The target is a PRC-barrel domain containing protein: MGYRERRVEMIARAAAPYLEPGEQIRTGFMTVTGSGIITVPAETIVVTDRAVLVVGRDGAQRLPRDVRFGKPSGIYHKFELDRTYKVHRQWFKEVVAADEALGASSTDDGPAAGPAAGEH

The starting design is a 70-residue minibinder: QSESYRRARERMERLFEAILSALRAAGLEVFASEQVDEVNGKYLFYAMVYYELPDGYDALILHLEVPKNQ

Predicted complex (target, then binder):
Amino acid sequence: MGYRERRVEMIARAAAPYLEPGEQIRTGFMTVTGSGIITVPAETIVVTDRAVLVVGRDGAQRLPRDVRFGKPSGIYHKFELDRTYKVHRQWFKEVVAADEALGASSTDDGPAAGPAAGEH
Amino acid sequence: QSESYRRARERMERLFEAILSALRAAGLEVFASEQVDEVNGKYLFYAMVYYELPDGYDALILHLEVPKNQ
């Protein structure tokens, strides 16, 4: 199993205890804490067809699936859910995929000052 | 590339291999990747190391920034 497939498995394993019957994972990514040479994982964000799950050590929060994470750039990207989270650039493709999946279901998204500037 | 860039890359690679070796010697299943990007006028060396524990995955992210022109 390749590196990318192992990352997908890792996300799925984090989400599994908190999925509802028939709920499907769309994408996911790991957030981090710390700075400098070494950062360590914090929460795992799992985007499903129904919700955004924030999976931590002690359980998960289920948030509405209407959040856009914003177009990532640089080394770390910050976004707001129940609090501010930070994601390392290794996961930026998954962040983009989450917003694209939401945008594909809606074309009238005007208020997000996101990476969709080239789209409308 | 500067001598500082080359030394930093070599140190990062040695650290990465040492970490993989230590985790595997402890009997852990490890998957990892390393990458070099150019971000904000710097070279960014980073390695993503994931290892499987009985109750889930854990991770370590190493990274080092080197100015392009030293």

The target site includes a helix bearing Y3, R4, R6, R7, M10 and R13, a loop and strand running from G36 to P41, and a patch formed by G74 to Y76 and H88 to W91. The binder lays three strands across this surface, and the third pairs with the backbone of target I37 and T39. All structures and binding effects here are computational predictions, not experimental measurements.

Each candidate edits the binder residues of the current lead, which is initially the starting design.

## Candidate 1: D37W/I61L

Binder D37 forms a salt bridge with target R89, while I61 pairs with the target's T39 backbone and rests against H88. Once D37W/I61L is made, the predicted interaction is undermined, and the edits are dropped. No reliable binding arrangement emerges. Losing the salt bridge may matter, but the two edits cannot be separated.

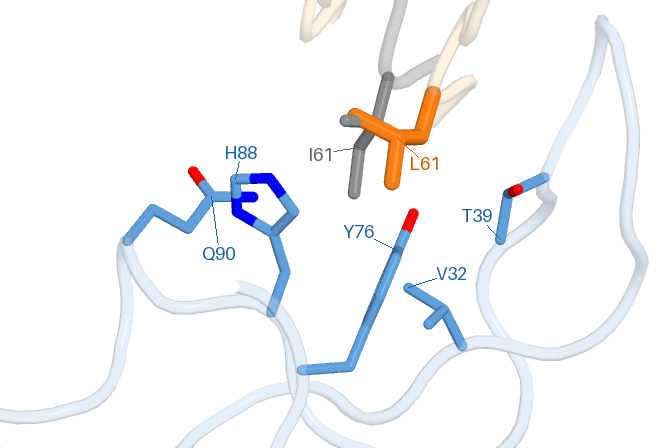
I61L is shown near target T39, H88 and Q90, with the old side chain gray, the new one orange and target residues blue. The close-ups each come from a single predicted structure, whose polar contacts are dashed; the text counts only contacts that most of the models share.

## Candidate 2: D37L/Y46L/Y57N/D58N

Binder D37 pairs with target R89, Y46 lies against H88, R89 and Q90, Y57 contacts M10 and R13, and D58 grazes P41. D37L/Y46L/Y57N/D58N is expected to weaken binding greatly. The binder cannot be placed with confidence, plausibly because a charge pair and two aromatic surfaces disappear together.

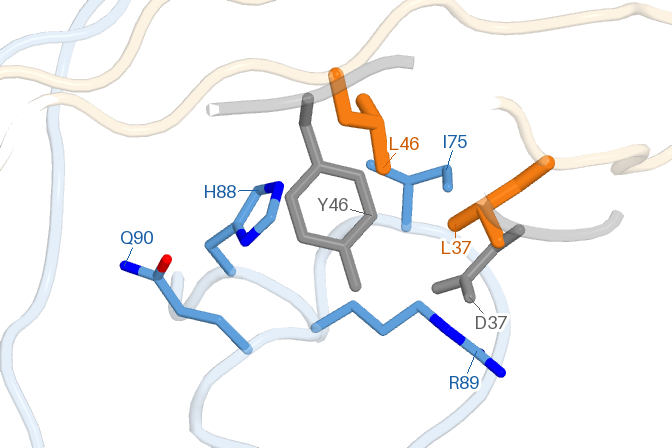
Y46L and D37L are shown with target I75, H88, R89 and Q90.

## Candidate 3: F31W/Y46W/E52N/G56H

Binder F31 sits against target Y3 and R6, and Y46 covers H88 to Q90. Target R13 forms a salt bridge with E52 and brushes G56. For the F31W/Y46W/E52N/G56H variant, predicted affinity falls far below the current lead's. The complex is uncertain; oversized rings or the missing acid could be responsible.

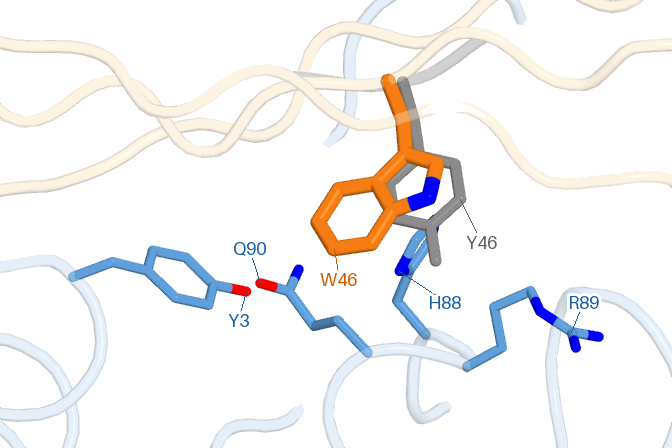
Y46W is shown with target Y3, H88, R89 and Q90.

## Candidate 4: F31Y/Y46N

Binder F31 contacts target Y3 and R6, and Y46 spans H88 to Q90. As a result of F31Y/Y46N, computed affinity decreases sharply, with no dependable model of the complex. Removing the ring at 46 is the bigger chemical change, though the added hydroxyl at 31 may also hurt.

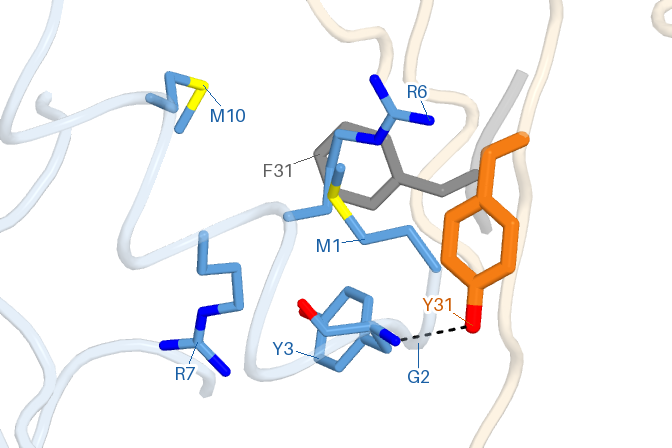
F31Y is shown with target Y3, R6, R7 and M10.

## Candidate 5: A32D/V39T/E52L/L62A

Binder A32 grazes target Y3, V39 meets G74 and R89, E52 pairs with R13, and L62 leans on I38. Once A32D/V39T/E52L/L62A is made, the modelled interaction is severely undermined. There is no trustworthy structure to explain why, although leucine cannot keep the salt bridge.

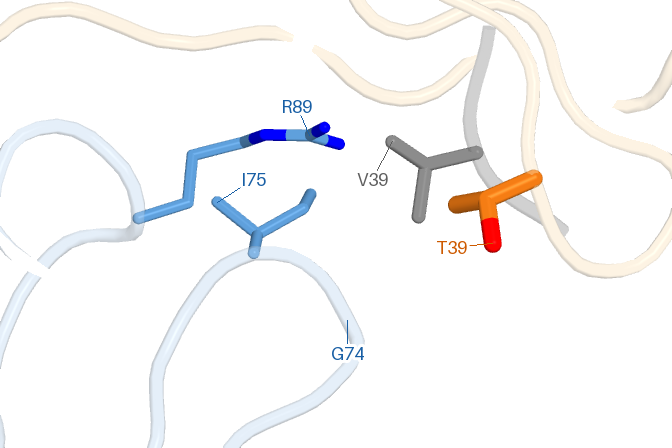
V39T is shown with target G74, I75 and R89.

## Candidate 6: L62R

Binder L62, on the third strand, rests against target I38. L62R is expected to leave binding about as it is, and is not kept. The arginine contacts target I37 instead. Binder D58 gains a salt bridge to target R57, while H63 loses its backbone bond to I37, so gains and losses may cancel.

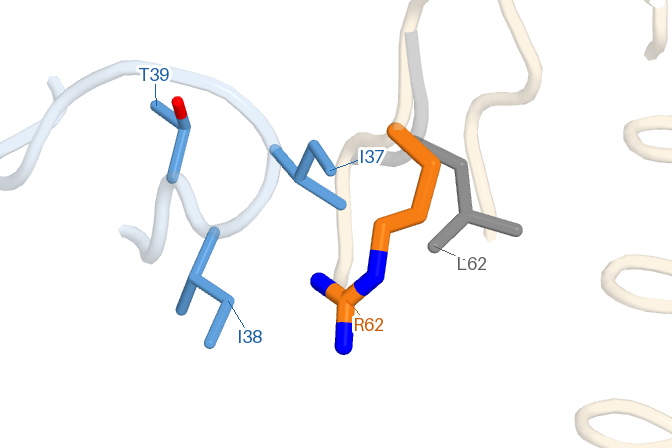
L62R is shown with target I37, I38 and T39.

## Candidate 7: A59M

Binder A59, also on the third strand, contacts target P41. For the A59M variant, predicted affinity stays roughly level, so the starting design remains the current lead. Methionine reaches target M30 as well as P41, suggesting that there is room here but little reward for filling it.

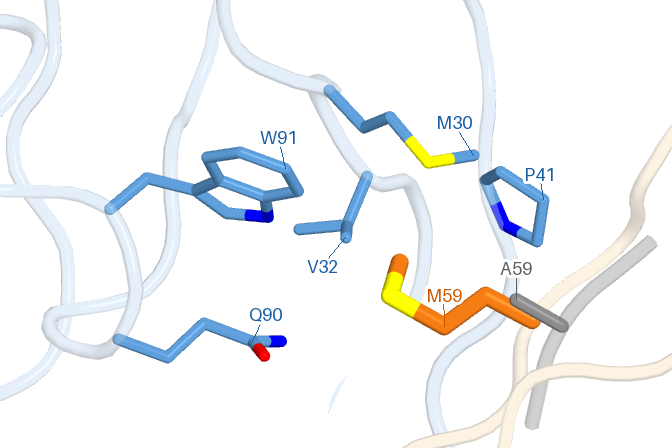
A59M is shown with target M30, V32 and P41.

## Candidate 8: I61T

Binder I61 pairs with the backbone of target T39 and sets its side chain against H88. As a result of I61T, predicted affinity increases greatly, and this candidate becomes the current lead.

Threonine keeps the backbone pairing and adds a hydrogen bond to target Q90. Binder H63 now bonds to target H88, and Y50 trades contact with M30 for W91. Threonine probably suits this spot because it retains isoleucine's strand-favoring branched shape while offering a hydroxyl to polar neighbors.

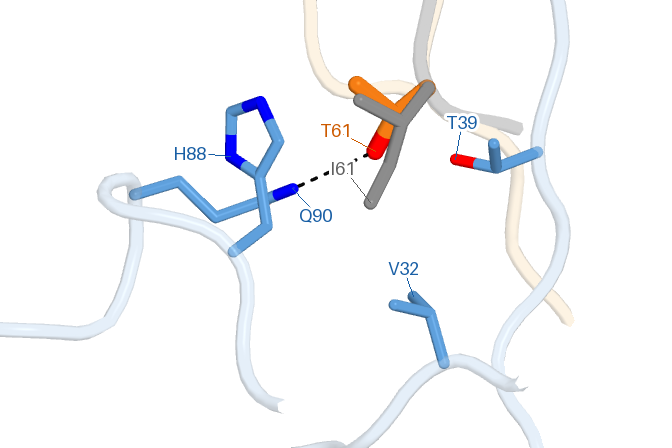
I61T is shown with target T39, H88 and Q90.

## Candidate 9: S33E

Binder S33, on the first strand, touches target Y3. S33E is expected to weaken binding greatly, and the current lead stands. Glutamate still touches Y3 but gains no salt bridge. Binder F31 loses contact with target R7, Y46 loses R89, and Y50 loses its hydrogen bond to Q90. In this setting, the longer, charged side chain may unsettle the fit without compensation.

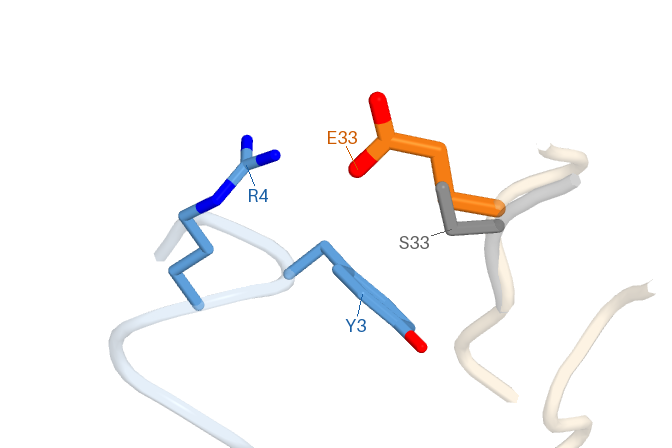
S33E is shown with target Y3 and R4.

## Candidate 10: Y50F/E65L

Binder Y50, on the second strand, contacts target Y3, R7, M10 and W91 and hydrogen bonds to Q90; E65 only skims I75. For the Y50F/E65L variant, computed affinity falls steeply. F50 lies against target R6 and M10, and L65 settles on I75, which binder L44 no longer covers. The missing tyrosine hydroxyl is a likely cost, but E65L may contribute.

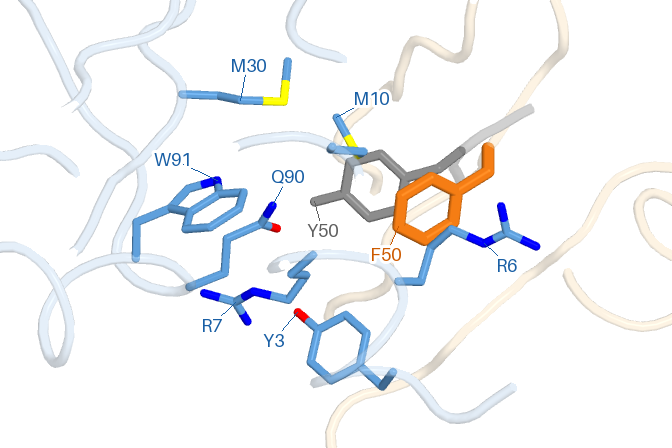
Y50F is shown with target R6, M10, Q90 and W91.

## Candidate 11: K42R/Y46L

On the second strand, binder K42 brushes target I75, and Y46 covers H88, R89 and Q90. As a result of K42R/Y46L, predicted affinity decreases sharply. R42 finds no lasting partner, and L46 retains only target H88. Leucine probably covers this patch less well than a flat ring, though its effect is not isolated.

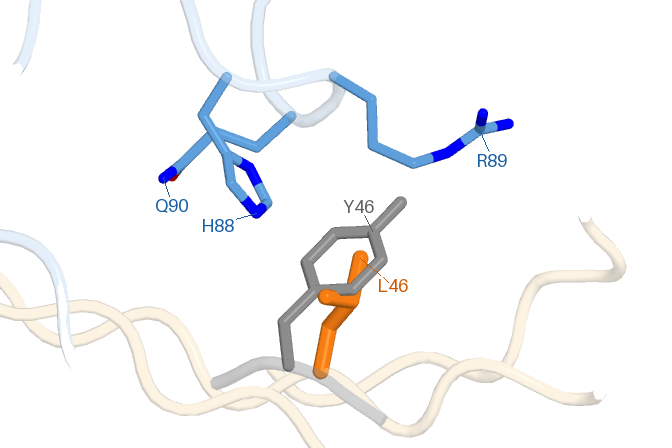
Y46L is shown with target H88, R89 and Q90.

## Candidate 12: A59G/H63N

Binder A59 contacts target P41, while H63 pairs with the backbone of target I37 and hydrogen bonds to H88. Once A59G/H63N is made, the predicted interaction is strengthened, and both edits join I61T in the current lead.

N63 keeps those bonds, nestles against target I37 and adds hydrogen bonds to the G36 and I37 backbone. G59 only grazes target V40 and P41, and binder Y50 now reaches M30 and P41. The compact amide may fit the target loop better, and glycine may make room for Y50; either could explain the gain.

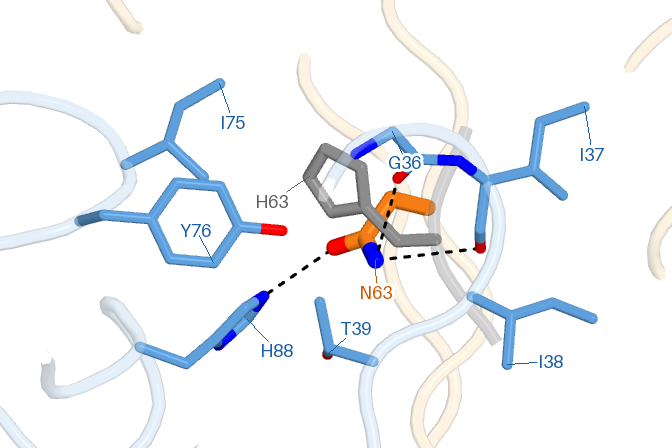
H63N is shown with target G36, I37, Y76 and H88.

## Candidate 13: A32L/V39N/G59W/T61H

Binder A32 skims target Y3, V39 contacts G74 and R89, and G59 lies near V40 and P41. Binder T61 bonds to target T39 and Q90 and touches H88. A32L/V39N/G59W/T61H is expected to weaken binding greatly. No convincing complex results, perhaps because two bulky rings crowd the pairing strand and the threonine hydroxyl is gone.

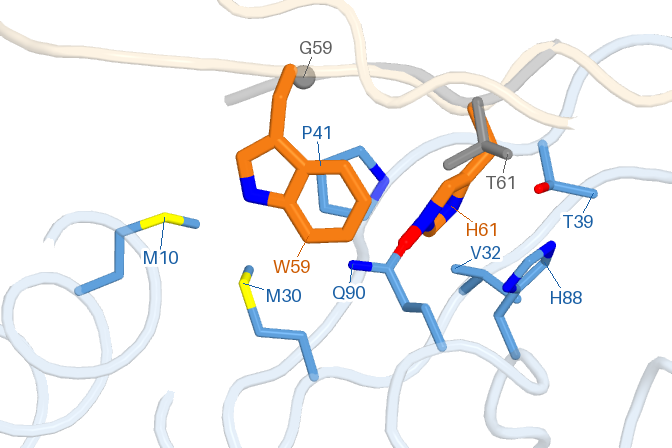
T61H and G59W are shown with target M30, T39, P41, H88 and Q90.

## Candidate 14: A32M

Binder A32, on the first strand, makes only glancing contact with target Y3. For the A32M variant, modelled affinity stays about level, and the edit is not carried forward. Methionine hardly touches Y3 either, suggesting that this position contributes little directly.

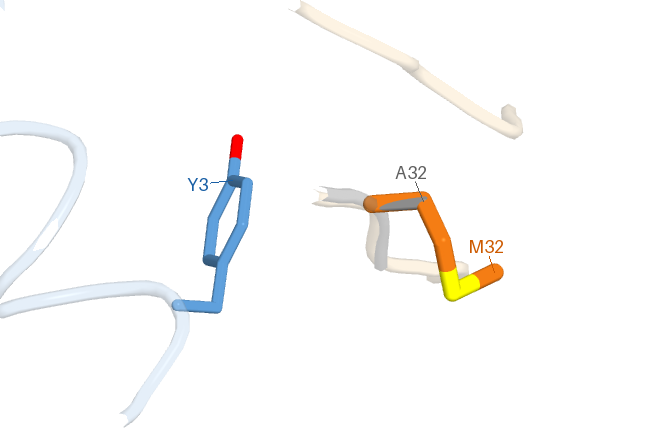
A32M is shown with target Y3.

## Candidate 15: S21A/S33E/M48P/L64I

Binder S33 touches target Y3, and M48 contacts Y3 and Q90. Neither S21 in the binder's helix nor L64 in its third strand has a lasting target contact. As a result of S21A/S33E/M48P/L64I, predicted affinity increases, and all four edits enter the current lead.

E33 keeps its contact with target Y3 and forms a salt bridge with R4, while P48 retains Y3 and Q90. A21 and I64 stay off the interface. S33E alone formed no such bridge and fared badly in an earlier lead, so the surrounding edits may now position it better. No single edit can take the credit.

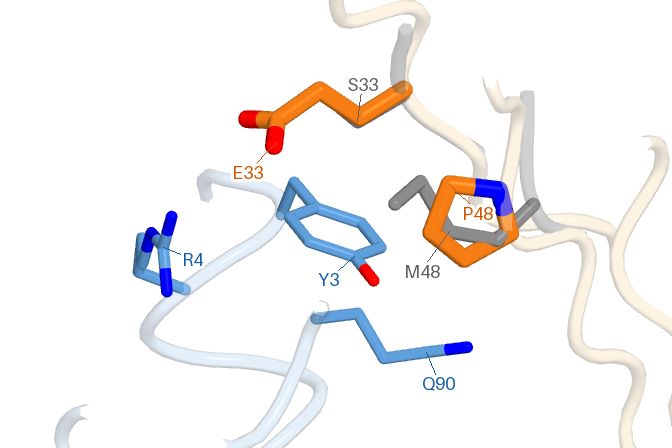
M48P and S33E are shown with target Y3, R4 and Q90.

## Candidate 16: N63E

Binder N63 hydrogen bonds to target H88 and the backbone of G36 and I37. Once N63E is made, the computed interaction is undermined. Glutamate keeps the I37 and H88 contacts and adds a bond to target Y76, but loses G36. The likely reason is that an amide can donate a hydrogen bond to a backbone carbonyl, whereas a carboxylate cannot.

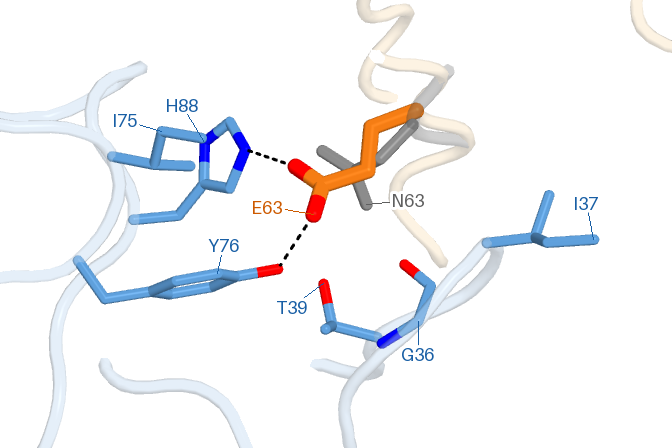
N63E is shown with target G36, I37, Y76 and H88.

## Candidate 17: E29W/Y50M

Binder E29, in a loop, brushes target R6, while Y50 contacts M10 and hydrogen bonds to Q90 and W91. E29W/Y50M is expected to weaken binding. W29 makes no stable contact, and M50 lies along target Y3, R6, R7 and M10. That packing apparently fails to replace the tyrosine's hydrogen bonds, although E29W may share the blame.

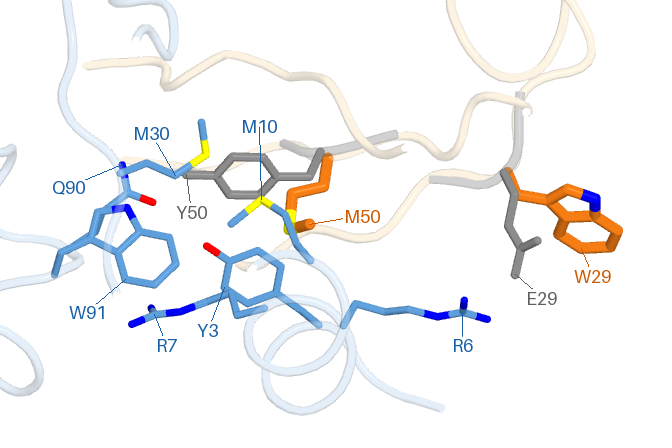
Y50M and E29W are shown with target R6, M10, Q90 and W91.

## Candidate 18: E29D/N40T

Binder loop residues E29 and N40 lightly touch target R6 and G74, respectively. For the E29D/N40T variant, predicted affinity falls far below the current lead's, and the complex cannot be modelled reliably. Such slight contacts do not explain the loss.

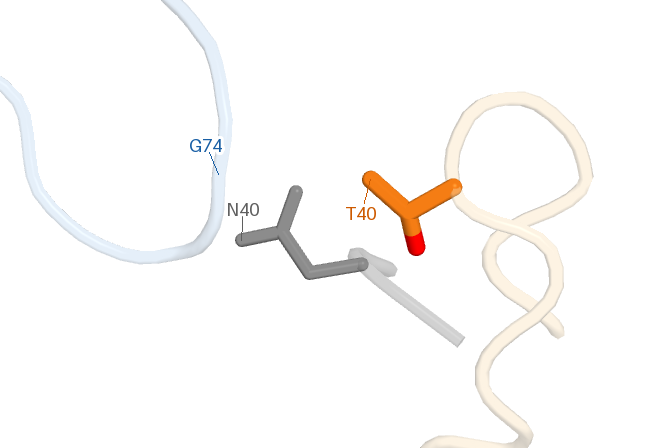
N40T is shown with target G74.

## The resulting design

The best design overall is candidate 15, which carries S21A/S33E/M48P/A59G/I61T/H63N/L64I. It is predicted to bind far better than the starting design, with a confidently modelled interface.

Its sequence is: QSESYRRARERMERLFEAILAALRAAGLEVFAEEQVDEVNGKYLFYAPVYYELPDGYDGLTLNIEVPKNQ

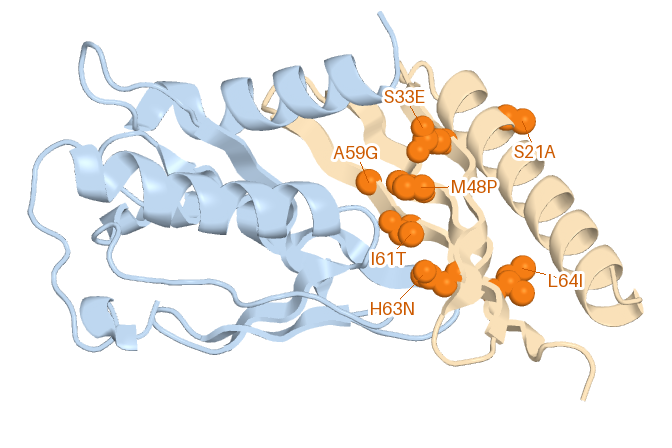
The final complex is shown with the target pale blue, the binder pale orange and side chains that differ from the start as orange spheres.

## What this target wants

The predictions favor a binder strand that pairs with the backbone of target I37 and T39 and carries compact polar side chains. Threonine at binder position 61, bonding to target Q90, is the clearest single gain. At 63, asparagine reaches the target's G36 backbone and is preferred to glutamate.

Aromatic binder residues carry much of the remaining interface: F31 and Y57 against the target helix, Y46 over H88 and Q90, and Y50 bonding to Q90 and W91. Binder V39 and L44 supply nonpolar contact with target I75. Acids at binder positions 33, 37 and 52 meet target R4, R89 and R13, respectively, although glutamate at 33 is favored only alongside other edits.

The predictions argue against replacing Y46 or Y50, removing the acids at 37 or 52, or placing rings at both 59 and 61, though all of this evidence comes from combined edits. Longer side chains alone, such as methionine at 32 or 59 or arginine at 62, bring no expected gain in binding.